The target is ATPase P from Paenibacillus, possibly a single domain of the full protein.

Target sequence: MENKEVKIAIDGMGCKSCVAKIEKAVASVQGAEGTVDFGEKTALITAQDNSSSDEALDAIRKLGYGVSVLA

Starting antibody Fv, heavy and light chains, with residues numbered sequentially along each chain: VH: EVQLVESGGGVVQPGGSLRLSCVASGFSLRGKFFNWVRQAPGKGLEWVAFVSSLLGYKYYAESVRGRFTISRDDSKNTVFLQMDSLRPEDTAIYYCAKEYVEFIDDRLVQALDHWGQGTLVTVSS VL: QSALTQPASVSGSPGQSITISCTGTSSDIGRYDDISWYRQHPGEAPKAIIFDVSRRPSGISNRFSGSKFGNTASLTISGLQAEDEADYYCAAHMGDVSVLFGGGTKVTVL

A model of the two together, with the target as the first chain:
Amino acid sequence: MENKEVKIAIDGMGCKSCVAKIEKAVASVQGAEGTVDFGEKTALITAQDNSSSDEALDAIRKLGYGVSVLA
Amino acid sequence: EVQLVESGGGVVQPGGSLRLSCVASGFSLRGKFFNWVRQAPGKGLEWVAFVSSLLGYKYYAESVRGRFTISRDDSKNTVFLQMDSLRPEDTAIYYCAKEYVEFIDDRLVQALDHWGQGTLVTVSS
Amino acid sequence: QSALTQPASVSGSPGQSITISCTGTSSDIGRYDDISWYRQHPGEAPKAIIFDVSRRPSGISNRFSGSKFGNTASLTISGLQAEDEADYYCAAHMGDVSVLFGGGTKVTVL
Repeated sequence: MENKEVKIAIDGMGCKSCVAKIEKAVASVQGAEGTVDFGEKTALITAQDNSSSDEALDAIRKLGYGVSVLA
Repeated sequence: EVQLVESGGGVVQPGGSLRLSCVASGFSLRGKFFNWVRQAPGKGLEWVAFVSSLLGYKYYAESVRGRFTISRDDSKNTVFLQMDSLRPEDTAIYYCAKEYVEFIDDRLVQALDHWGQGTLVTVSS
Repeated sequence: QSALTQPASVSGSPGQSITISCTGTSSDIGRYDDISWYRQHPGEAPKAIIFDVSRRPSGISNRFSGSKFGNTASLTISGLQAEDEADYYCAAHMGDVSVLFGGGTKVTVL
């Protein structure tokens, strides 16, 4: 089984330091990693399953950012 | 075994350049976060630079901004520090350090959990 | 402020407890709970001994404990041993990605 990829829009990213914070929060979820694009205000989440993906999105929300799934 | 090994230090004149390398073994750089931290002889620790994961967003201490460039090449399992316009006050042991990150109680927790042995940079005329 | 304030040195006898302070401001220590401590033996790289104010990495003795009150974090070493003789640095992970270190404390075991 290949990893899942989910593209999200992130609301509330005011500065580039948010990139590191969001990426670290996603990386703290076992089986997940994320790459933030500050210019687009999006992230690509790569996760081994739906549970890891949902946990990663929840971590971003708990930091105080808005998250909307794009694809 | 997780290891970080720095190299590329040496003696250089003011205004010169050096490129430091930090080779990781025992783990992949992918999804990991790295810093350079320096220590002048007989002095304390000073954070220098940080690089984020895949897109390589780069962050610097004000004392080195515009002169130093951190980068990573995940295919070579290596983090770099390009140091240009070197000054005597840049003389230090330069350490590469990996961040440990954990998400606890709706917040990030971080520490520099693995350090290399350091590489000495001497800037003197 | 460019560095957190630590005492330059602290000493104690074997078996005693010592405490190292790390004082900052409301914009660093007082604001963030992401405080860590590093031990550095002469000629060696630093090693993390405390993170998240009070948590110990695997393999670190429970003789090391940490706390924070207001703008001051503290590292306590109980049952002081000769091997504890080293330099100790506190650090705060800042919201702008930077890491703010203390000036360091030399611990001497008498």

Every structure here is a computed model, and every gain or loss in binding is a prediction drawn from such models, not a laboratory measurement.

The first round tested heavy-chain V101G, and predicted affinity declined from that of the parent sequence. V101 sits in CDR-H3, where its side chain rested against target K24. G101 came only marginally near target S28, and heavy-chain L108 also lost its contact with target K21. Small gains at target K16, from heavy-chain Y57 and K58, did not offset this in the ranking. The likely reason is that glycine has no side chain with which to cover the lysine. V101 stayed.

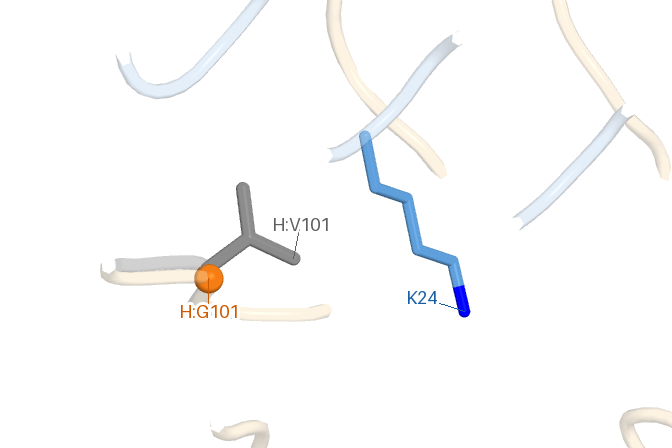
Close-up of heavy-chain V101G with target K24; the old side chain is gray, the new one orange and the target residue blue. Each close-up shows one of several predicted models, with close polar atoms joined by dashes; some don't hold up in repeat predictions, and the text doesn't count them.

The second round tested heavy-chain F103M, also in CDR-H3, and the predicted outcome was a gain in binding to the target. F103 had lain against target A25, A59, K62 and L63, a largely apolar patch shared by two helices. M103 kept A25, A59 and L63 but no longer touched K62. Heavy-chain V101 picked up target S28 and Y57 picked up K16, while L108 let go of A25. Methionine is apolar like phenylalanine but more flexible, which may suit this patch, though the contact changes are too mixed to prove it. F103M was carried into the parent sequence.

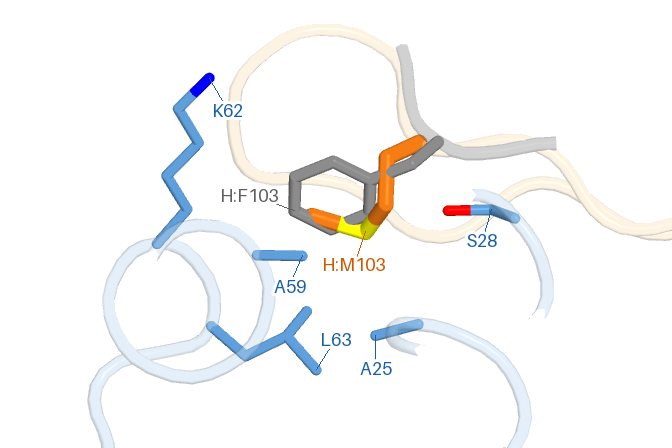
Close-up of heavy-chain F103M with target A25, S28, A59, K62 and L63.

The third round tested heavy-chain Y59F in CDR-H2, and with this edit affinity for the target would probably stay put. The Y59 side chain had hydrogen-bonded to the backbone of target K16 and lain against the same residue. F59 lost the hydrogen bond, kept the contact with K16 and added one with target S17. The inference is that the ring matters more here than the hydroxyl. The parent kept Y59.

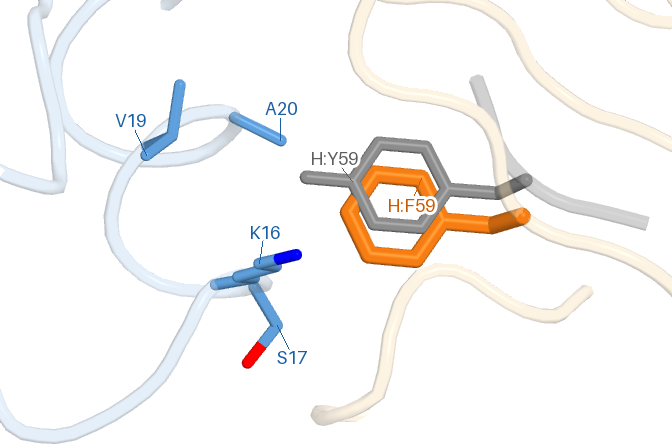
Close-up of heavy-chain Y59F with target K16, S17, V19 and A20.

The fourth round tested heavy-chain E102G/Q110K, both in CDR-H3, and per the model the pair probably impaired recognition of the target. E102 had been only at the fringe of the interface, near target S28, and G102 was no closer. Q110 had hydrogen-bonded to target K24; K110 still lay against K24 but without that bond. Placing one positive charge beside another is a plausible cause of the decline, although the two edits were not tested apart. Neither was kept.

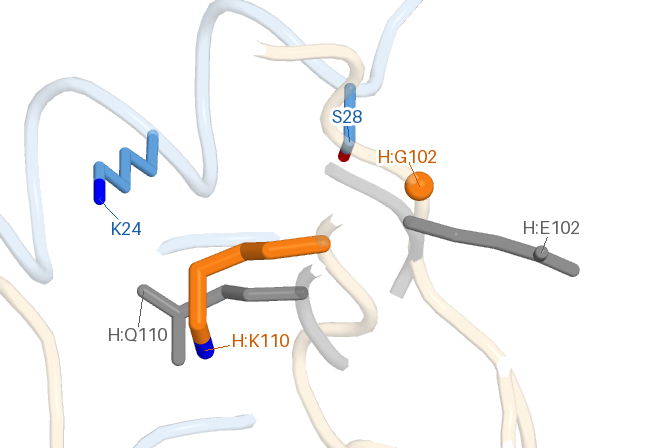
Close-up of heavy-chain Q110K and E102G with target K24 and S28.

The fifth round tested heavy-chain L55S/Q110E, and relative to the parent sequence, predicted binding improved. In CDR-H2, L55 had only touched target T35. S55 hydrogen-bonded to target E23 through both its backbone and its side chain, and its side chain also bonded to the backbone of target V36. In CDR-H3, E110 replaced the hydrogen bond to target K24 with salt bridges to K21 and K24. Nearby, the L54 backbone gained a hydrogen bond to E23, while the S53 side chain lost one. A small polar residue beside E23 and an acid beside two lysines both make chemical sense, but the gain belongs to the pair. Both edits joined the parent.

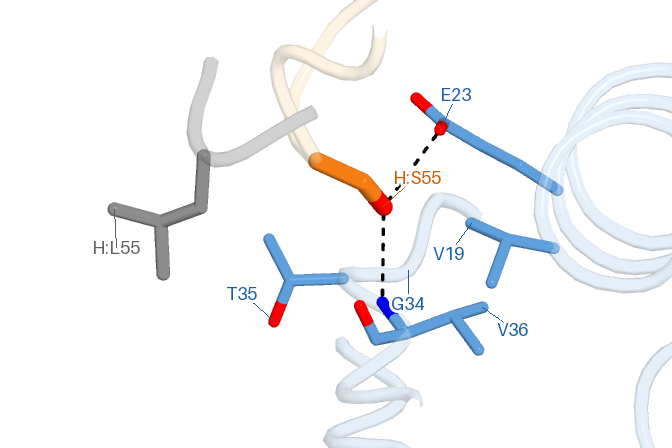
Close-up of heavy-chain L55S with target V19, E23, G34, T35 and V36.

The sixth round tested heavy-chain F33Y/S53L, and the binder carrying both showed a large predicted loss of affinity compared with the parent. F33, in CDR-H1, had lain against target E23, K24 and A27. Y33 kept all three and added a side-chain hydrogen bond to the backbone of E23. In CDR-H2, L53 preserved the backbone hydrogen bond that S53 made to E23, but the neighboring L54 lost its own. Heavy-chain D106 also came away from target K62. These modest changes do not account for so large a drop, nor do they show which edit was responsible. Both were dropped.

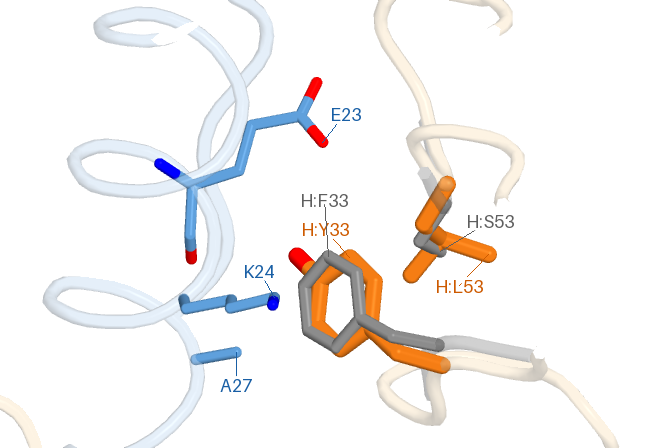
Close-up of heavy-chain F33Y and S53L with target E23, K24 and A27.

The seventh round tested heavy-chain F33H/Y57W, and predicted affinity again declined steeply from the parent sequence. H33 held on to target E23 and K24 but lost A27. In CDR-H2, W57 still covered target K16, V19 and F38, without the hydrogen bond that the Y57 side chain had made to the backbone of F38. The backbones of S53 and L54 both lost their hydrogen bonds to E23, and E110 lost its salt bridge to K21. Histidine is smaller and more polar than phenylalanine, which may have weakened the apolar contact, but the effects of the two edits cannot be separated. F33 and Y57 remained.

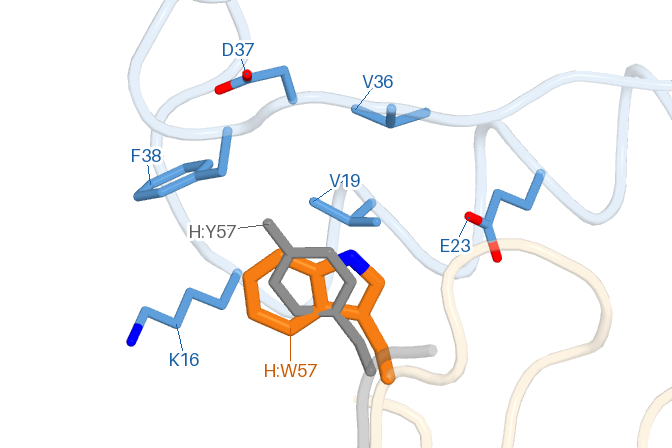
Close-up of heavy-chain Y57W with target K16, V19, E23, V36, D37 and F38.

The eighth round tested heavy-chain S52K/E102R, and its predicted outcome was a large loss of binding to the target. The S52 side chain, in CDR-H2, had hydrogen-bonded to target E23. K52 lay against E23, formed a salt bridge with target E33 and hydrogen-bonded to the backbone of G34. R102 stayed at the fringe near S28, as E102 had. Meanwhile the backbones of S53, L54 and S55 all lost their hydrogen bonds to E23. The longer lysine may have cost more around E23 than it earned at E33, though E102R could have contributed. The parent was unchanged.

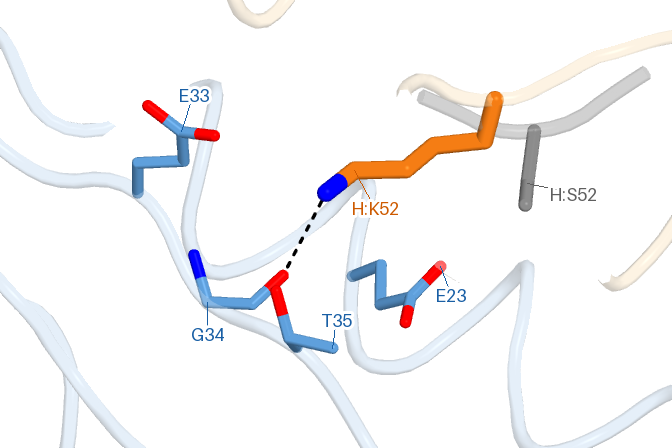
Close-up of heavy-chain S52K with target E23, E33, G34 and T35.

The ninth round tested light-chain D96S in CDR-L3, and with this edit affinity would probably hold steady. D96 had sat at the margin, near target S17. S96 touched target K21 and made a backbone hydrogen bond to K24. Against that, three heavy-chain contacts disappeared: Y59 with S17, M103 with K62, and the E110 salt bridge with K21. New light-chain contacts and lost heavy-chain ones may roughly cancel. D96 was retained.

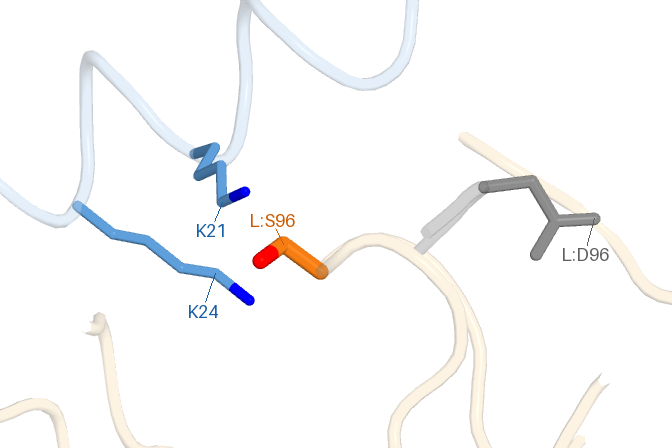
Close-up of light-chain D96S with target K21 and K24, the old binder laid onto the new pose.

The tenth round tested heavy-chain M103V, and per the model it probably left recognition of the target intact. M103 had touched target A25, A59, K62 and L63; V103 reached only A25 and K62. Heavy-chain V101 regained S28, while D106 lost K62 and E110 lost its salt bridge to K21. Valine is shorter, which fits the smaller footprint, yet it is still apolar, which may be why the prediction barely moved. M103 stayed in the parent.

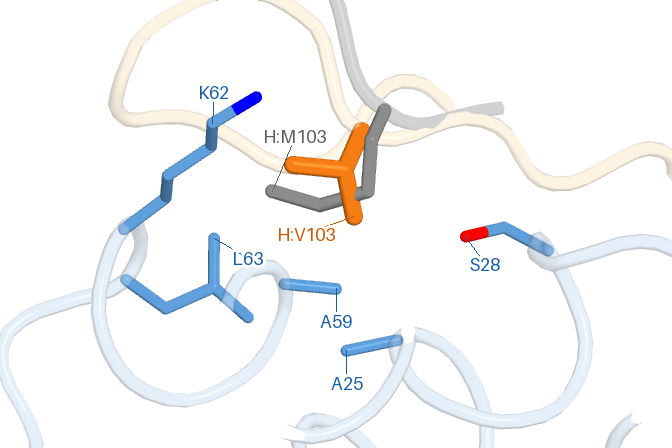
Close-up of heavy-chain M103V with target A25, S28, A59, K62 and L63.

The eleventh round tested heavy-chain F50K in CDR-H2, and relative to the parent, predicted binding deteriorated badly. F50 had covered target A20 and K24. K50 lost both contacts and left its positive charge close to that of K24. Heavy-chain F33 also lost A27, and the S53 and L54 backbones lost their hydrogen bonds to E23. Losing an apolar ring and gaining a repelling charge would both be expected to hurt. F50 was kept.

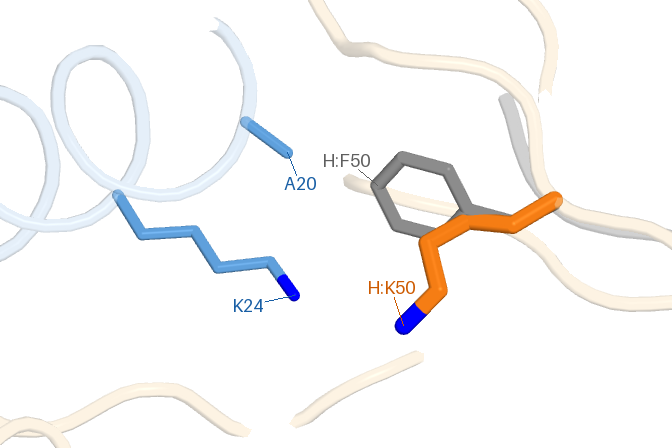
Close-up of heavy-chain F50K with target A20 and K24.

The twelfth round tested heavy-chain F33K/Y59M, and the binder carrying the pair showed a large predicted loss of affinity compared with the parent. F33 had touched E23, K24 and A27 on the target, and Y59 had touched K16, S17 and A20 while hydrogen-bonding to the K16 backbone. The model could not place the variant reliably, so there are no new contacts to interpret. A lysine at position 33 would put positive charge near K24, a possible factor, but Y59M changed alongside it. Neither edit was adopted.

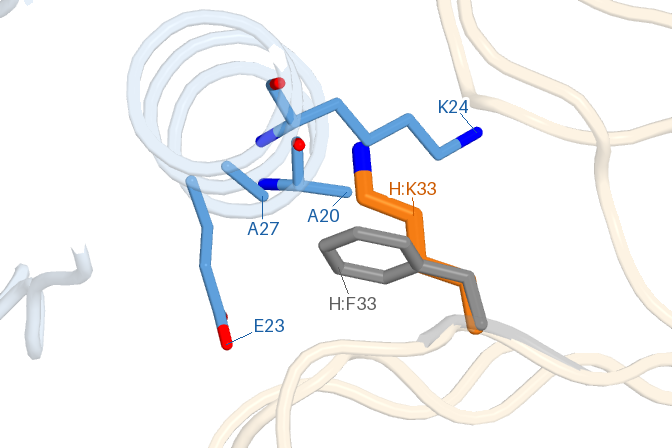
Close-up of heavy-chain F33K with target A20, E23, K24 and A27, the variant laid onto the earlier design's pose.

The thirteenth round tested heavy-chain L29I with light-chain P57L, and predicted affinity improved on that of the parent sequence. L29 is in CDR-H1 and P57 in CDR-L2, and neither position had a steady target contact before or after. The changes appeared elsewhere: S55 touched target V36, and Y57 gained S17 and A20 but lost its hydrogen bond to the F38 backbone. Y59 lost both its hydrogen bond and its contact with K16. The contacts do not explain the gain, and it cannot be assigned to either edit. Both were carried forward.

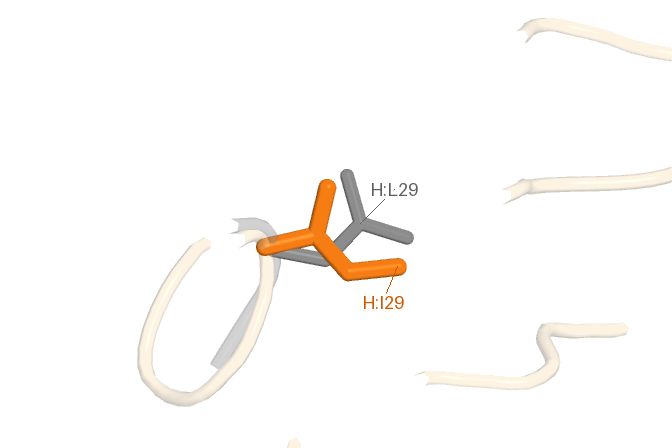
Close-up of heavy-chain L29I, with no target residue close enough to be drawn.

The fourteenth round tested heavy-chain S53R, and its predicted outcome was a large loss of binding to the target. The S53 backbone had hydrogen-bonded to target E23. R53 instead formed a salt bridge with target E33 and a hydrogen bond to T35. Its neighbor L54 lost its backbone hydrogen bond to E23 along with its contacts to E33 and G34, while Y57 and Y59 regained their hydrogen bonds to the backbones of F38 and K16. The bulky arginine probably disrupted more than its new charge pairing repaid. S53 stayed.

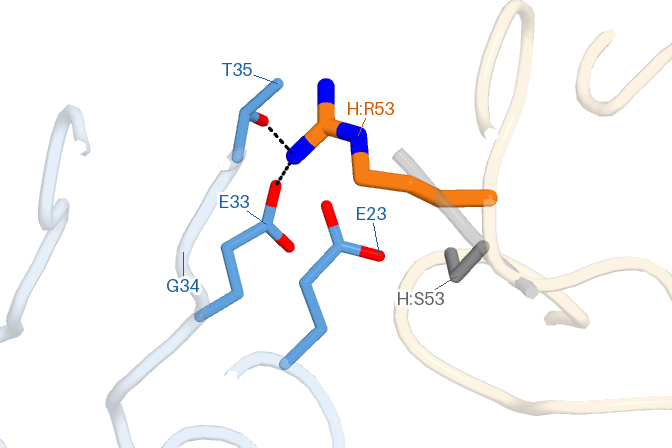
Close-up of heavy-chain S53R with target E23, E33, G34 and T35.

The fifteenth round tested heavy-chain Y57F, and with this edit affinity would probably stay where it was. Both Y57 and F57 lay against target K16, S17, V19 and A20. In this parent the tyrosine hydroxyl had no recorded hydrogen bond to the target, so its removal would be expected to cost little. Y57 was retained.

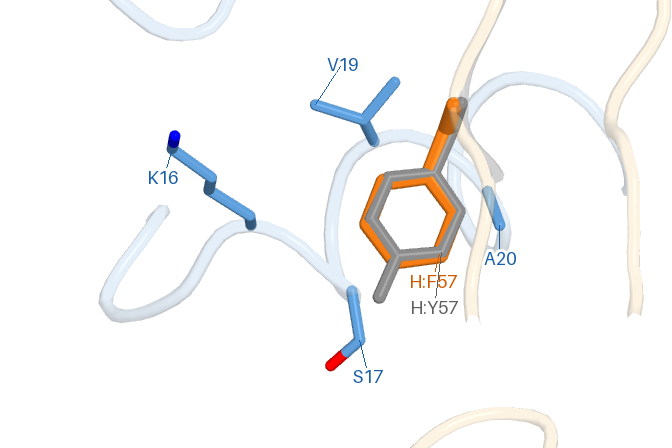
Close-up of heavy-chain Y57F with target K16, S17, V19 and A20.

The best design overall was therefore the parent from round thirteen, carrying heavy-chain L29I/L55S/F103M/Q110E and light-chain P57L. Its predicted binding was far better than that of the starting design.

Best design, heavy and light chains: VH: EVQLVESGGGVVQPGGSLRLSCVASGFSIRGKFFNWVRQAPGKGLEWVAFVSSLSGYKYYAESVRGRFTISRDDSKNTVFLQMDSLRPEDTAIYYCAKEYVEMIDDRLVEALDHWGQGTLVTVSS VL: QSALTQPASVSGSPGQSITISCTGTSSDIGRYDDISWYRQHPGEAPKAIIFDVSRRLSGISNRFSGSKFGNTASLTISGLQAEDEADYYCAAHMGDVSVLFGGGTKVTVL

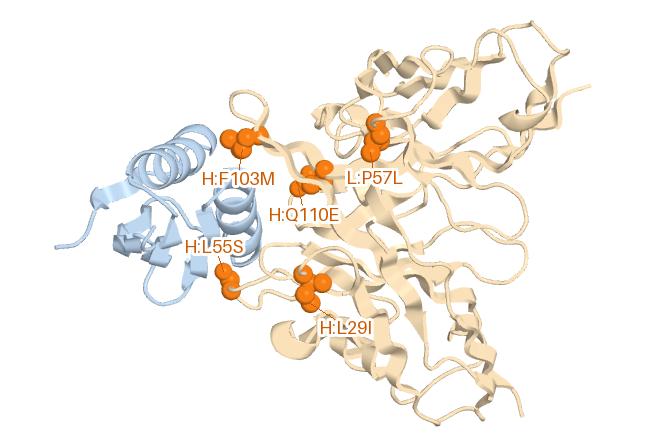
The whole final complex, with the target pale blue, the binder pale orange and the side chains that differ from the start shown as orange spheres.

Taken together, the predictions favor a binder that meets this target mainly through its heavy chain. The target offers lysines K21, K24 and K62 among small apolar residues, with E23 and E33 close by.

Near K24, they favor apolar side chains at heavy-chain 50 and 101: lysine at 50 and glycine at 101 each lost ground when tested alone. Phenylalanine also looks best at 33, although tyrosine, histidine and lysine there were each tested with a second edit. At 103, a flexible or compact apolar residue suits the patch around A25 and A59, with methionine ahead of phenylalanine and valine about level with methionine. At 110, an acid facing the lysines appears preferable to a base, but both versions came with partner edits.

Around E23, small residues are favored in CDR-H2. Arginine at 53 did badly alone, despite its new salt bridge. Serine at 52 and 55 fits the same pattern, with the caution that changes there were always paired. At 57 and 59, an aromatic ring seems sufficient, since phenylalanine matched tyrosine at both.

The things to avoid are added positive charge near K24 and long side chains crowding the E23 contacts, even when they promise a new salt bridge. The benefit of L29I and P57L is a reminder that residues away from the interface can matter in these predictions for reasons the contacts do not reveal.